Q: The target is a polyhydroxyalkanoic acid system protein from Sphingomonadales.

Target sequence: MAQPIRFDIPHRLGRAEARRRMDGGLDDLDRAMPFASRIDKTWQEDRLVVEVTAMGQVTTAHLDVGDDHVHVALALPGLLGMFGEKIAGFFRKRTTELLEDKSKR

Starting minibinder: DESLTRREFRRFMRELRREFREFFREFLRRLSGSGGGGGAEEKAEEAAKQLAAMFAIFGIIMYLILILRDEDKKKKKQ

In silico complex, binder last:
Amino acid sequence: MAQPIRFDIPHRLGRAEARRRMDGGLDDLDRAMPFASRIDKTWQEDRLVVEVTAMGQVTTAHLDVGDDHVHVALALPGLLGMFGEKIAGFFRKRTTELLEDKSKR
Amino acid sequence: DESLTRREFRRFMRELRREFREFFREFLRRLSGSGGGGGAEEKAEEAAKQLAAMFAIFGIIMYLILILRDEDKKKKKQ
Repeated sequence: MAQPIRFDIPHRLGRAEARRRMDGGLDDLDRAMPFASRIDKTWQEDRLVVEVTAMGQVTTAHLDVGDDHVHVALALPGLLGMFGEKIAGFFRKRTTELLEDKSKR
Repeated sequence: DESLTRREFRRFMRELRREFREFFREFLRRLSGSGGGGGAEEKAEEAAKQLAAMFAIFGIIMYLILILRDEDKKKKKQ
């Protein structure tokens, strides 16, 4: 079973600017990320679908852009057992810390 | 100074890489401690591939969080 991660990224950019930054940011990463074999992006209206390939494994994230937030849905590859849960927990903790650091106000 | 987002990103990626390395070492340690059956090498290789994919997508999401958090288009310069 996939290890789902879902959370919201708050922003005050407005939908159009948020889309622009996300799209440009992925282009920057594609040129600057030597550790990913391939980064594919596809827009479906306000949803950004990101597919990353590394060592033959494909992982997909959906980022739904709203006026004041982006909803992230990420299904992780099936590392079975305790390590999959530990890694997902680590990511959730770091994203929560990052979002709480600046999300108020 | 305008590369502050990329500087923070590199910092997070170093921390993330360290954590993934430690997870993988612990995984290998448990495989060795269980006597190392004939499937242990295949399991180690599969785990490494899955960790690489997770590392990559986590890095991308962390970067997107950083660029969206930086609403400082109108922020005063330091």

A: The structures and outcomes here are computed rather than measured, so experiments could show different effects on binding.

Q: Round 1 makes four edits to the binder's second helix: K49→L, L51→M, F55→L and L68→F. What happens?

A: The design scores below the starting sequence. Positions 49 and 55 keep their partners, and position 51 shifts from target L79 to L80. The larger F68 adds target L13 and R21, but the binder loses contacts with target F7, M33 and L76. The ring may disturb how the helix sits, though no edit is tested alone.

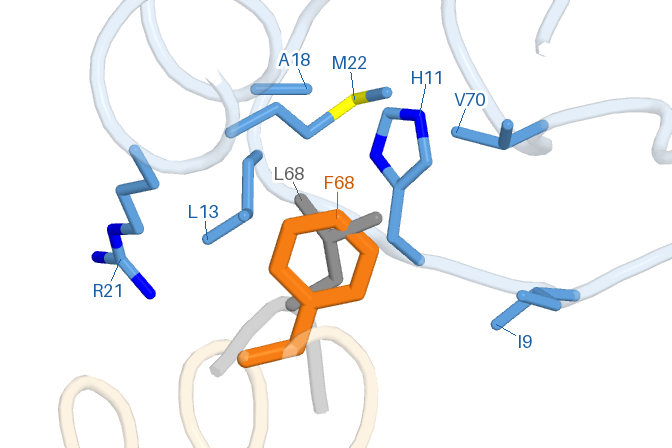
L68→F beside target I9, L13, A18, R21 and M22, with the old side chain gray, the new one orange and target residues blue. The close-ups each come from a single predicted structure, whose polar contacts are dashed; the text goes by what most predictions agree on, which may be fewer bonds.

Q: What about T5→I, I60→T, R69→A and E71→D in round 2?

A: Predicted affinity is about unchanged, so the start remains the parent sequence. The smaller T60 keeps target L29 and V52 but loses M33, I39 and V50. A69 gives up a hydrogen bond to the backbone of target L98, and D71 loses target R12 and L13, while position 5 stays off the interface. New contacts elsewhere with target L79 and L80 may compensate.

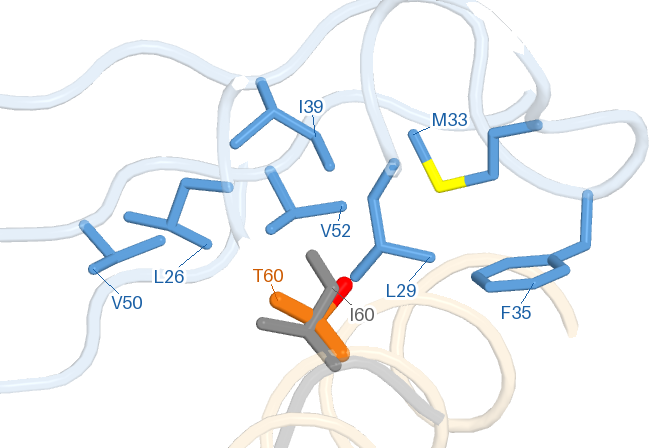
I60→T among target L29, M33, I39, V50 and V52.

Q: Round 3 brings A53→V, F58→L, M62→F and I67→F, all in the second helix.

A: This design is predicted to bind better and becomes the parent sequence. Where alanine met only target Q57, V53 also reaches V52, A54, V58 and T59. F62 adds target T95 and L98, and F67 adds G25. L58 touches less than phenylalanine did, keeping only target L74 and F91. Together they plausibly put hydrophobic bulk where there is more room for it.

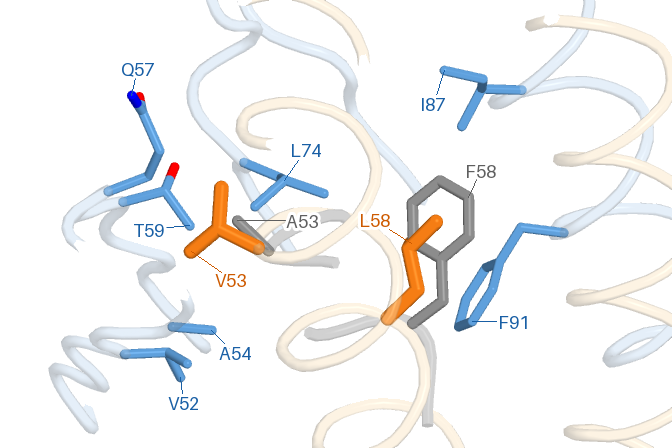
F58→L and A53→V with target V52, Q57, T59, L74 and F91.

Q: How do E8→D and I57→A fare in round 4?

A: The modelled interaction gets stronger, and both edits carry forward. Position 8, in the first helix, only grazes target L98 either way. A57 keeps target V52 and L74 but gives up T59, T60 and A61, while binder V53 and I61 gain target T53 and A61, respectively. A smaller side chain may let the helix settle against the target's strands.

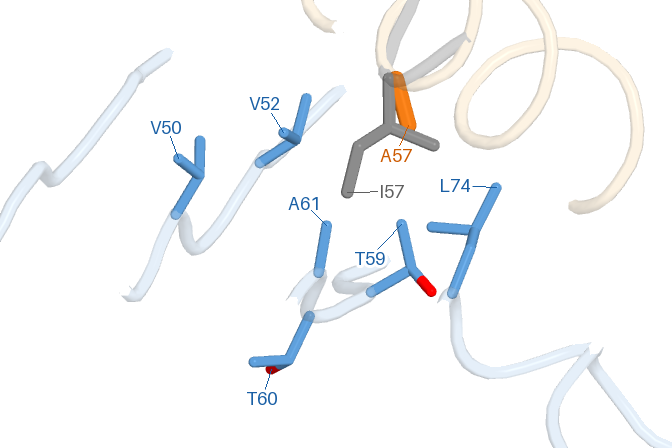
I57→A facing target V52, T59, A61 and L74.

Q: Round 5 changes the first helix with L16→N and F23→Y.

A: Predicted affinity decreases sharply. N16 still meets target F90, but sets a polar amide against an aromatic ring, and asparagine is a poor helix former. Y23 keeps target F83 and K86 while losing I87. Both edits add polarity to a largely hydrophobic face, a likely source of the loss.

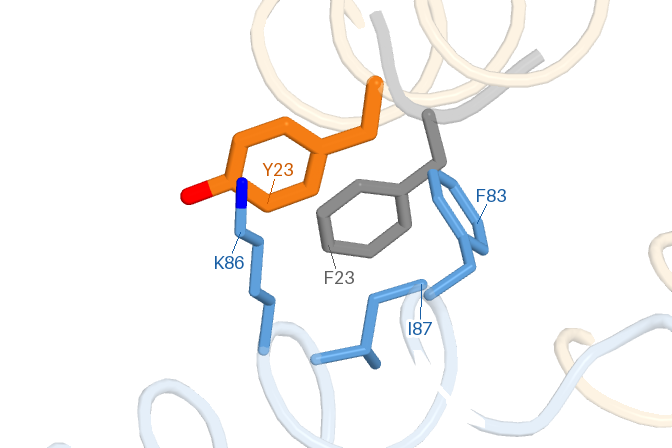
F23→Y beside target F83, K86 and I87.

Q: And E26→K with A56→G in round 6?

A: That pair scores below the parent sequence. Binder E26 rested on target F83; the lysine loses this contact and brings a positive charge near target K86. A56 lightly touched target M33, A36, V52 and A54, whereas glycine only brushes F35. Repulsion and a more flexible helix could both contribute.

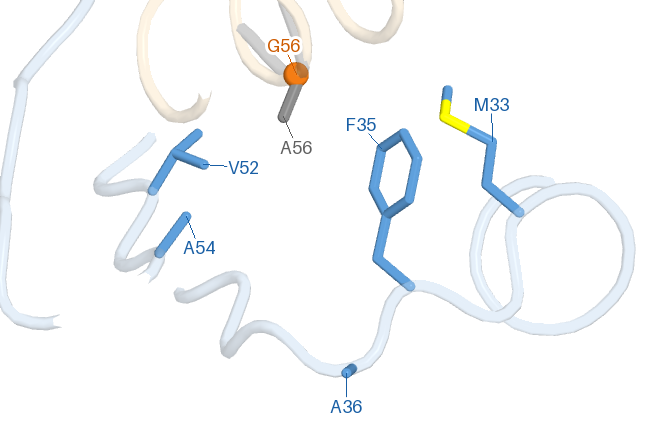
A56→G near target M33, F35, A36, V52 and A54.

Q: Round 7 combines E15→M, F27→L, A47→L and A57→L.

A: The result is a poorer predicted binder. M15 cannot make glutamate's salt bridge with target R94. L27 keeps target M82 and F83, and L47 firms up its contact with L79, though binder E46 and Q50 stop packing there. L57 trades target L74 for T59 and A61. The lost charge pair and renewed bulk at 57 are plausible costs.

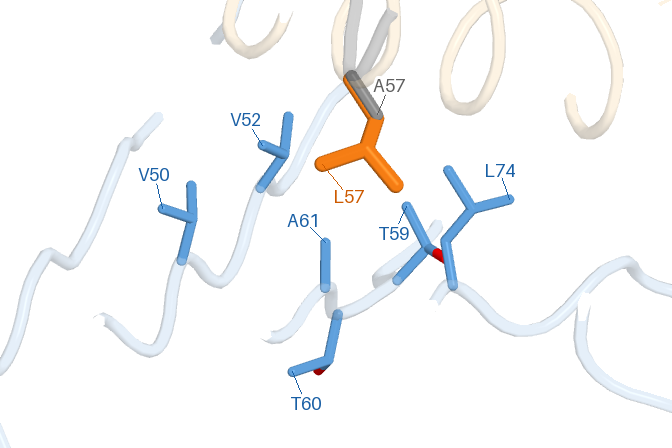
A57→L facing target V52, T59, A61 and L74.

Q: What do L16→M and E19→Y do in round 8?

A: The modelled interaction gets weaker. Both positions lie against target F90 before and after, so their own contacts explain little. Elsewhere the binder loses contacts with target V52, M82 and F83, perhaps because the new side chains shift its first helix.

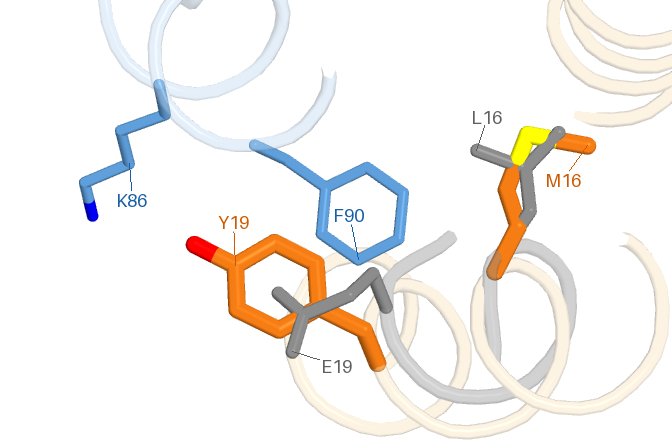
E19→Y and L16→M near target K86 and F90.

Q: Round 9 pairs E26→G with L58→F.

A: The design is predicted to bind worse. G26 leaves target F83, and glycine tends to loosen a helix. F58 adds target I87 and A88, but binder F23 and F27 lose their hold on target F83, K86 and I87. A new salt bridge from binder E19 to target K86 does not make up for it. Leucine may fit better at 58, as round 3 also suggests.

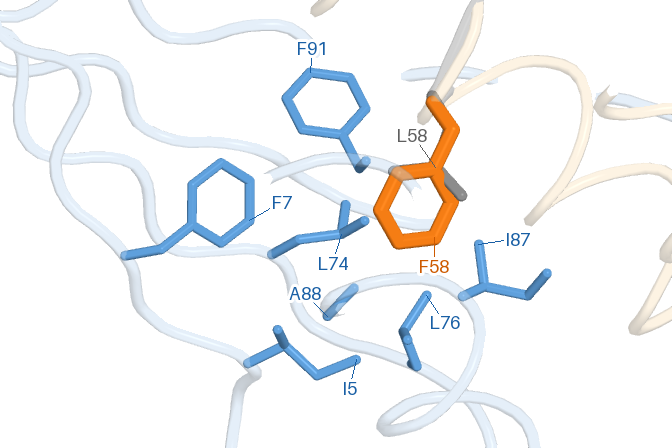
L58→F among target L74, I87, A88 and F91.

Q: Round 10 has F12→L, I65→A, L68→I and K77→E.

A: Predicted affinity decreases. Binder F12 spanned target F90, F91 and R94, but leucine reaches only R94. A65 keeps target I9 and also loses F91. I68 adds target I9, and position 77 makes no lasting contact. Thinner packing around the target's two phenylalanines seems the likeliest cause.

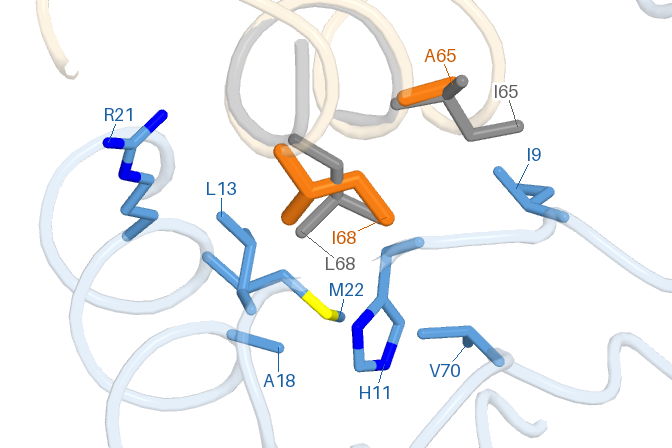
L68→I and I65→A with target I9, L13, A18 and M22.

Q: How about F12→Q and M13→V in round 11?

A: They score far below the parent sequence. Q12 forms a hydrogen bond with target R94 but abandons F90 and F91, and the shorter V13 no longer reaches target F35. One polar bond is probably a poor exchange for so much hydrophobic packing.

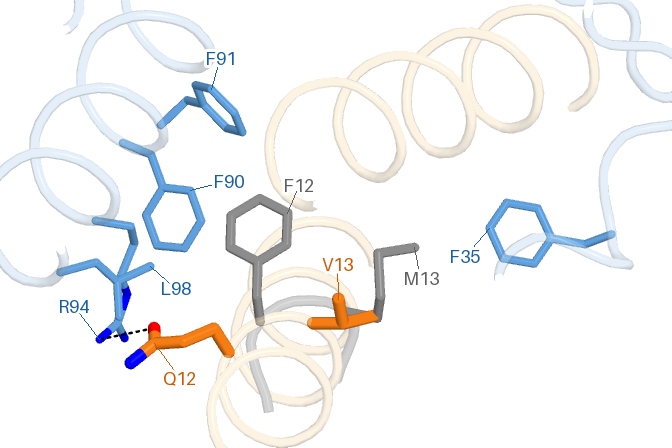
F12→Q and M13→V with target F35, F90, F91 and R94.

Q: Round 12 makes E15→D, Q50→E, M54→A and R69→A.

A: The modelled interaction weakens. D15 preserves the salt bridge with target R94, and E50 preserves the hydrogen bond to the backbone of target L79. Binder M54 lay against target L74, P77 and L80, whereas alanine only skims L76 and L80. A69 also loses contacts, but it appears in round 2 with no net loss, so the space left at 54 is more suspect.

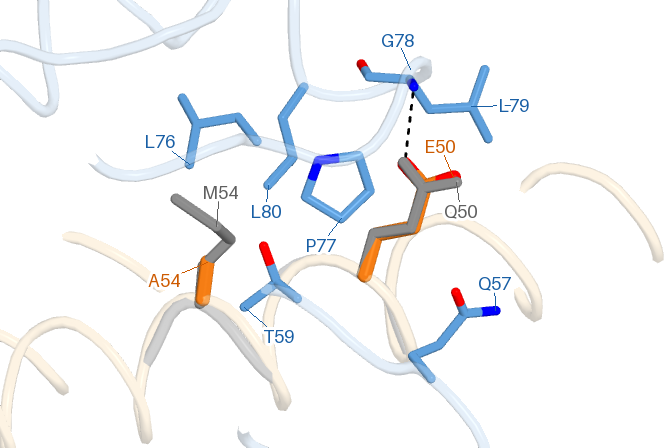
Q50→E and M54→A near target L76, P77, L79 and L80.

Q: What follows from F27→W and L58→K in round 13?

A: This is a far poorer predicted binder, and its placement is too uncertain to read contacts from. In the parent sequence, F27 touches target M82 and F83, and L58 touches target L74 and F91. Burying a charge between those last two would probably be costly, though the bulky tryptophan may contribute.

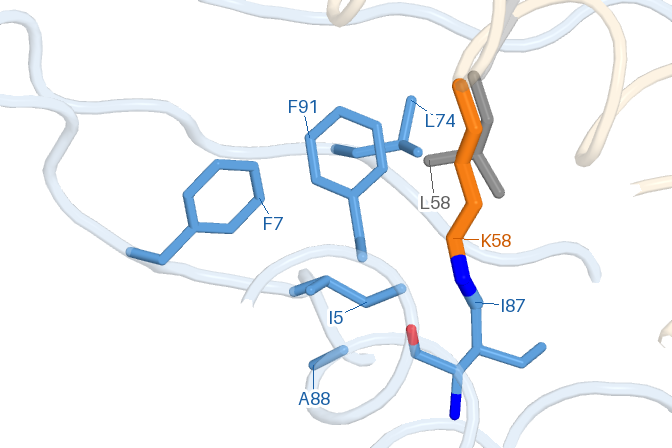
L58→K with target L74, I87 and F91.

Q: Round 14 tries V53→L and A57→T.

A: Predicted affinity goes down. Both residues keep their partners along the target's strands, but binder A52 loses target M55 and binder I61 loses target L74. The larger side chains may push the helix outward, consistent with alanine doing well at 57.

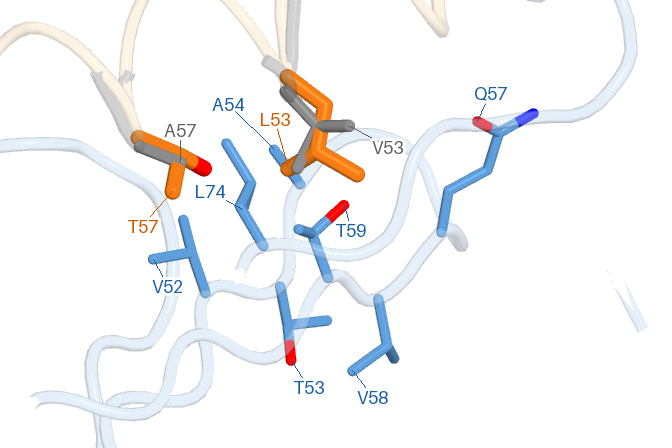
V53→L and A57→T facing target V52, A54, Q57, T59 and L74.

Q: And F62→Y with R69→A in round 15?

A: The design scores level with the parent sequence, which stays in place. Y62 covers target F91, T95 and L98 as phenylalanine does, so the hydroxyl seems tolerated. A69 keeps target L98, losing a backbone hydrogen bond with R21 but also removing a positive charge near K102. Those effects may cancel.

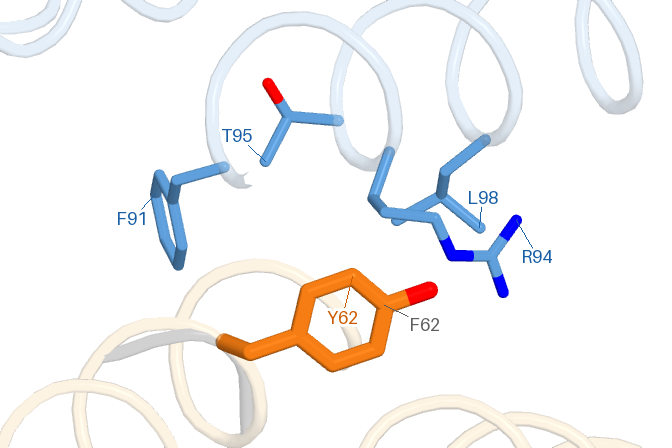
F62→Y beside target F91, R94, T95 and L98.

Q: Round 16 pairs A47→F with R69→A.

A: Predicted affinity increases, and this becomes the parent sequence. A47 hardly reached target L79 and L80, while phenylalanine packs against both and F83. A69 now touches target K102, which gains a salt bridge with binder D8, and binder L68 takes over the backbone hydrogen bond with target R21. Since R69→A accompanies no gain in earlier rounds, F47 is the likelier contributor, although the two may cooperate.

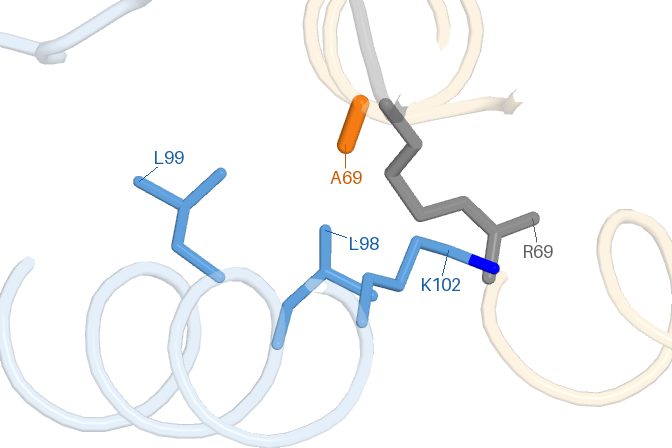
R69→A near target L98, L99 and K102.

Q: Round 17 introduces R30→Q, K49→R, V53→I and M54→E.

A: The design is predicted to bind worse. Q30 loosens contact with target M82, while R49 and I53 keep their partners. E54 gains a hydrogen bond to target T59 but loses L74 and places a charge among L76, P77 and L80. Other contacts with target F35, V52 and L74 disappear. With round 12, this suggests that 54 needs a sizeable nonpolar side chain.

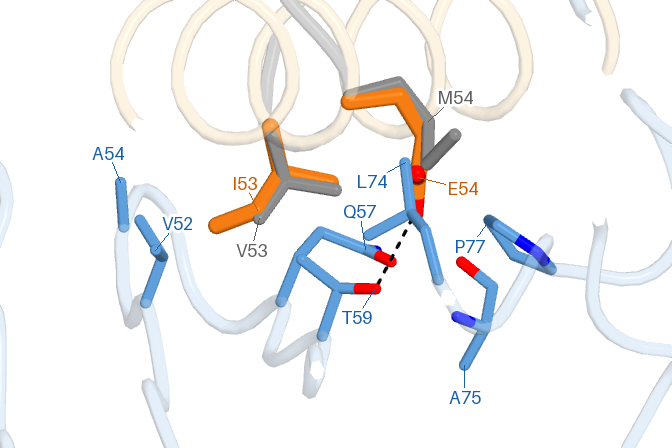
V53→I and M54→E with target V52, Q57, T59, L74 and P77.

Q: What about F12→M, K49→V, L51→M and I61→Q in round 18?

A: The modelled interaction gets much weaker. M12 loses target F90 and F91, as the other replacements there did. V49 keeps its partners, and M51 slackens against target L80. Q61 loses target A61 and L74 and puts an amide among L63, V72 and F91. Burying that polar group and removing the ring at 12 are both likely penalties.

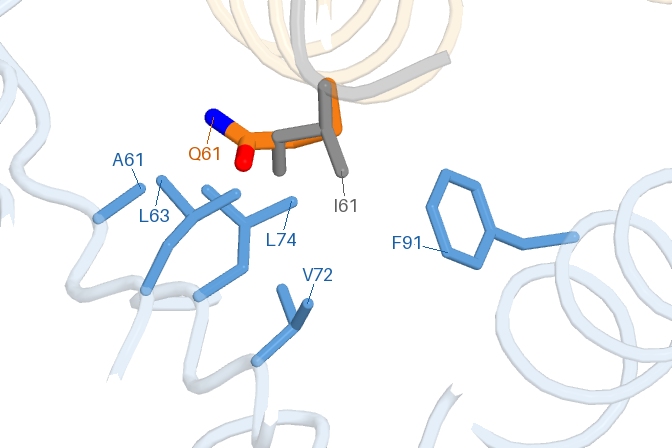
I61→Q among target A61, L63, V72, L74 and F91.

Q: Round 19 reverses two charges with E45→R and K75→E.

A: Predicted affinity stays about the same, and the parent sequence is kept. Neither position, 45 in the second helix or 75 in the tail, holds a contact with the target before or after, which probably explains the indifference.

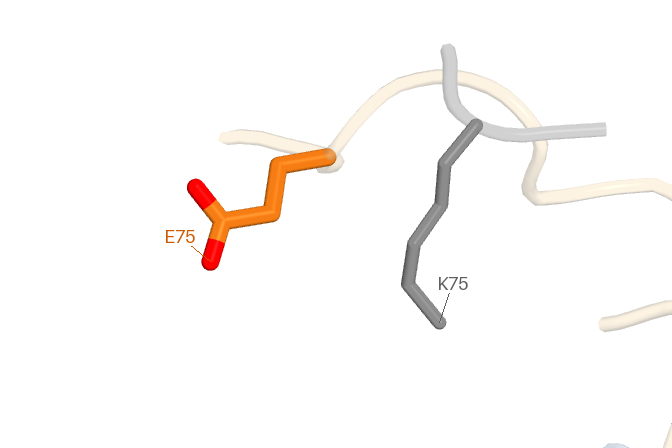
K75→E, with the old binder laid onto the new pose and no target residue close enough to draw.

Q: Which design is best overall?

A: The one from round 16, which scores far above the start and has a confidently predicted interface. It carries E8→D, A47→F, A53→V, I57→A, F58→L, M62→F, I67→F and R69→A.

Final sequence: DESLTRRDFRRFMRELRREFREFFREFLRRLSGSGGGGGAEEKAEEFAKQLAVMFAALGIIFYLILFLADEDKKKKKQ

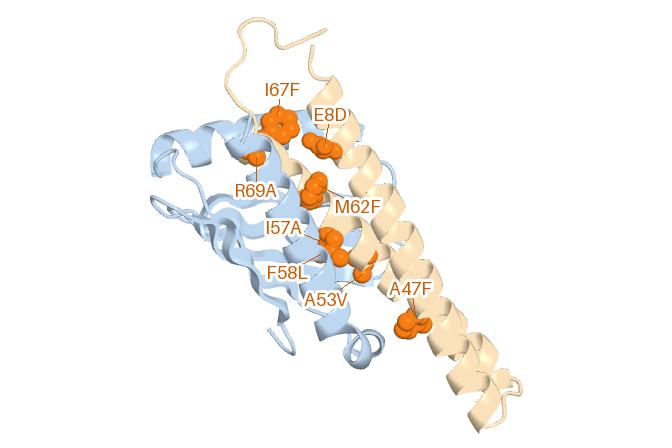
The whole final complex, with the target pale blue, the binder pale orange and side chains that differ from the start as orange spheres.

Q: What does this target want from a binder?

A: The predictions favor a hydrophobic second helix with carefully matched side-chain sizes, though every inference comes from grouped edits. Against the target's strands, that means valine at binder position 53, a small alanine at 57, leucine at 58 and isoleucine at 61. Binder F47 and M54 cover the region around target L80, and phenylalanine or tyrosine at 62 covers target F91, T95 and L98.

On the first helix, they favor F12 against target F90 and F91, L16 against target F90, and F23 against target F83 and I87. Acidic residues at binder positions 8 and 15 pair with target K102 and R94.

The predictions argue against polar or charged side chains at binder positions 16, 54, 58 and 61, removing the ring at 12, and extra bulk at 57 or 58. Glycine within the helices and a positive charge near target K86 also accompany losses, while charges away from the interface appear to matter little.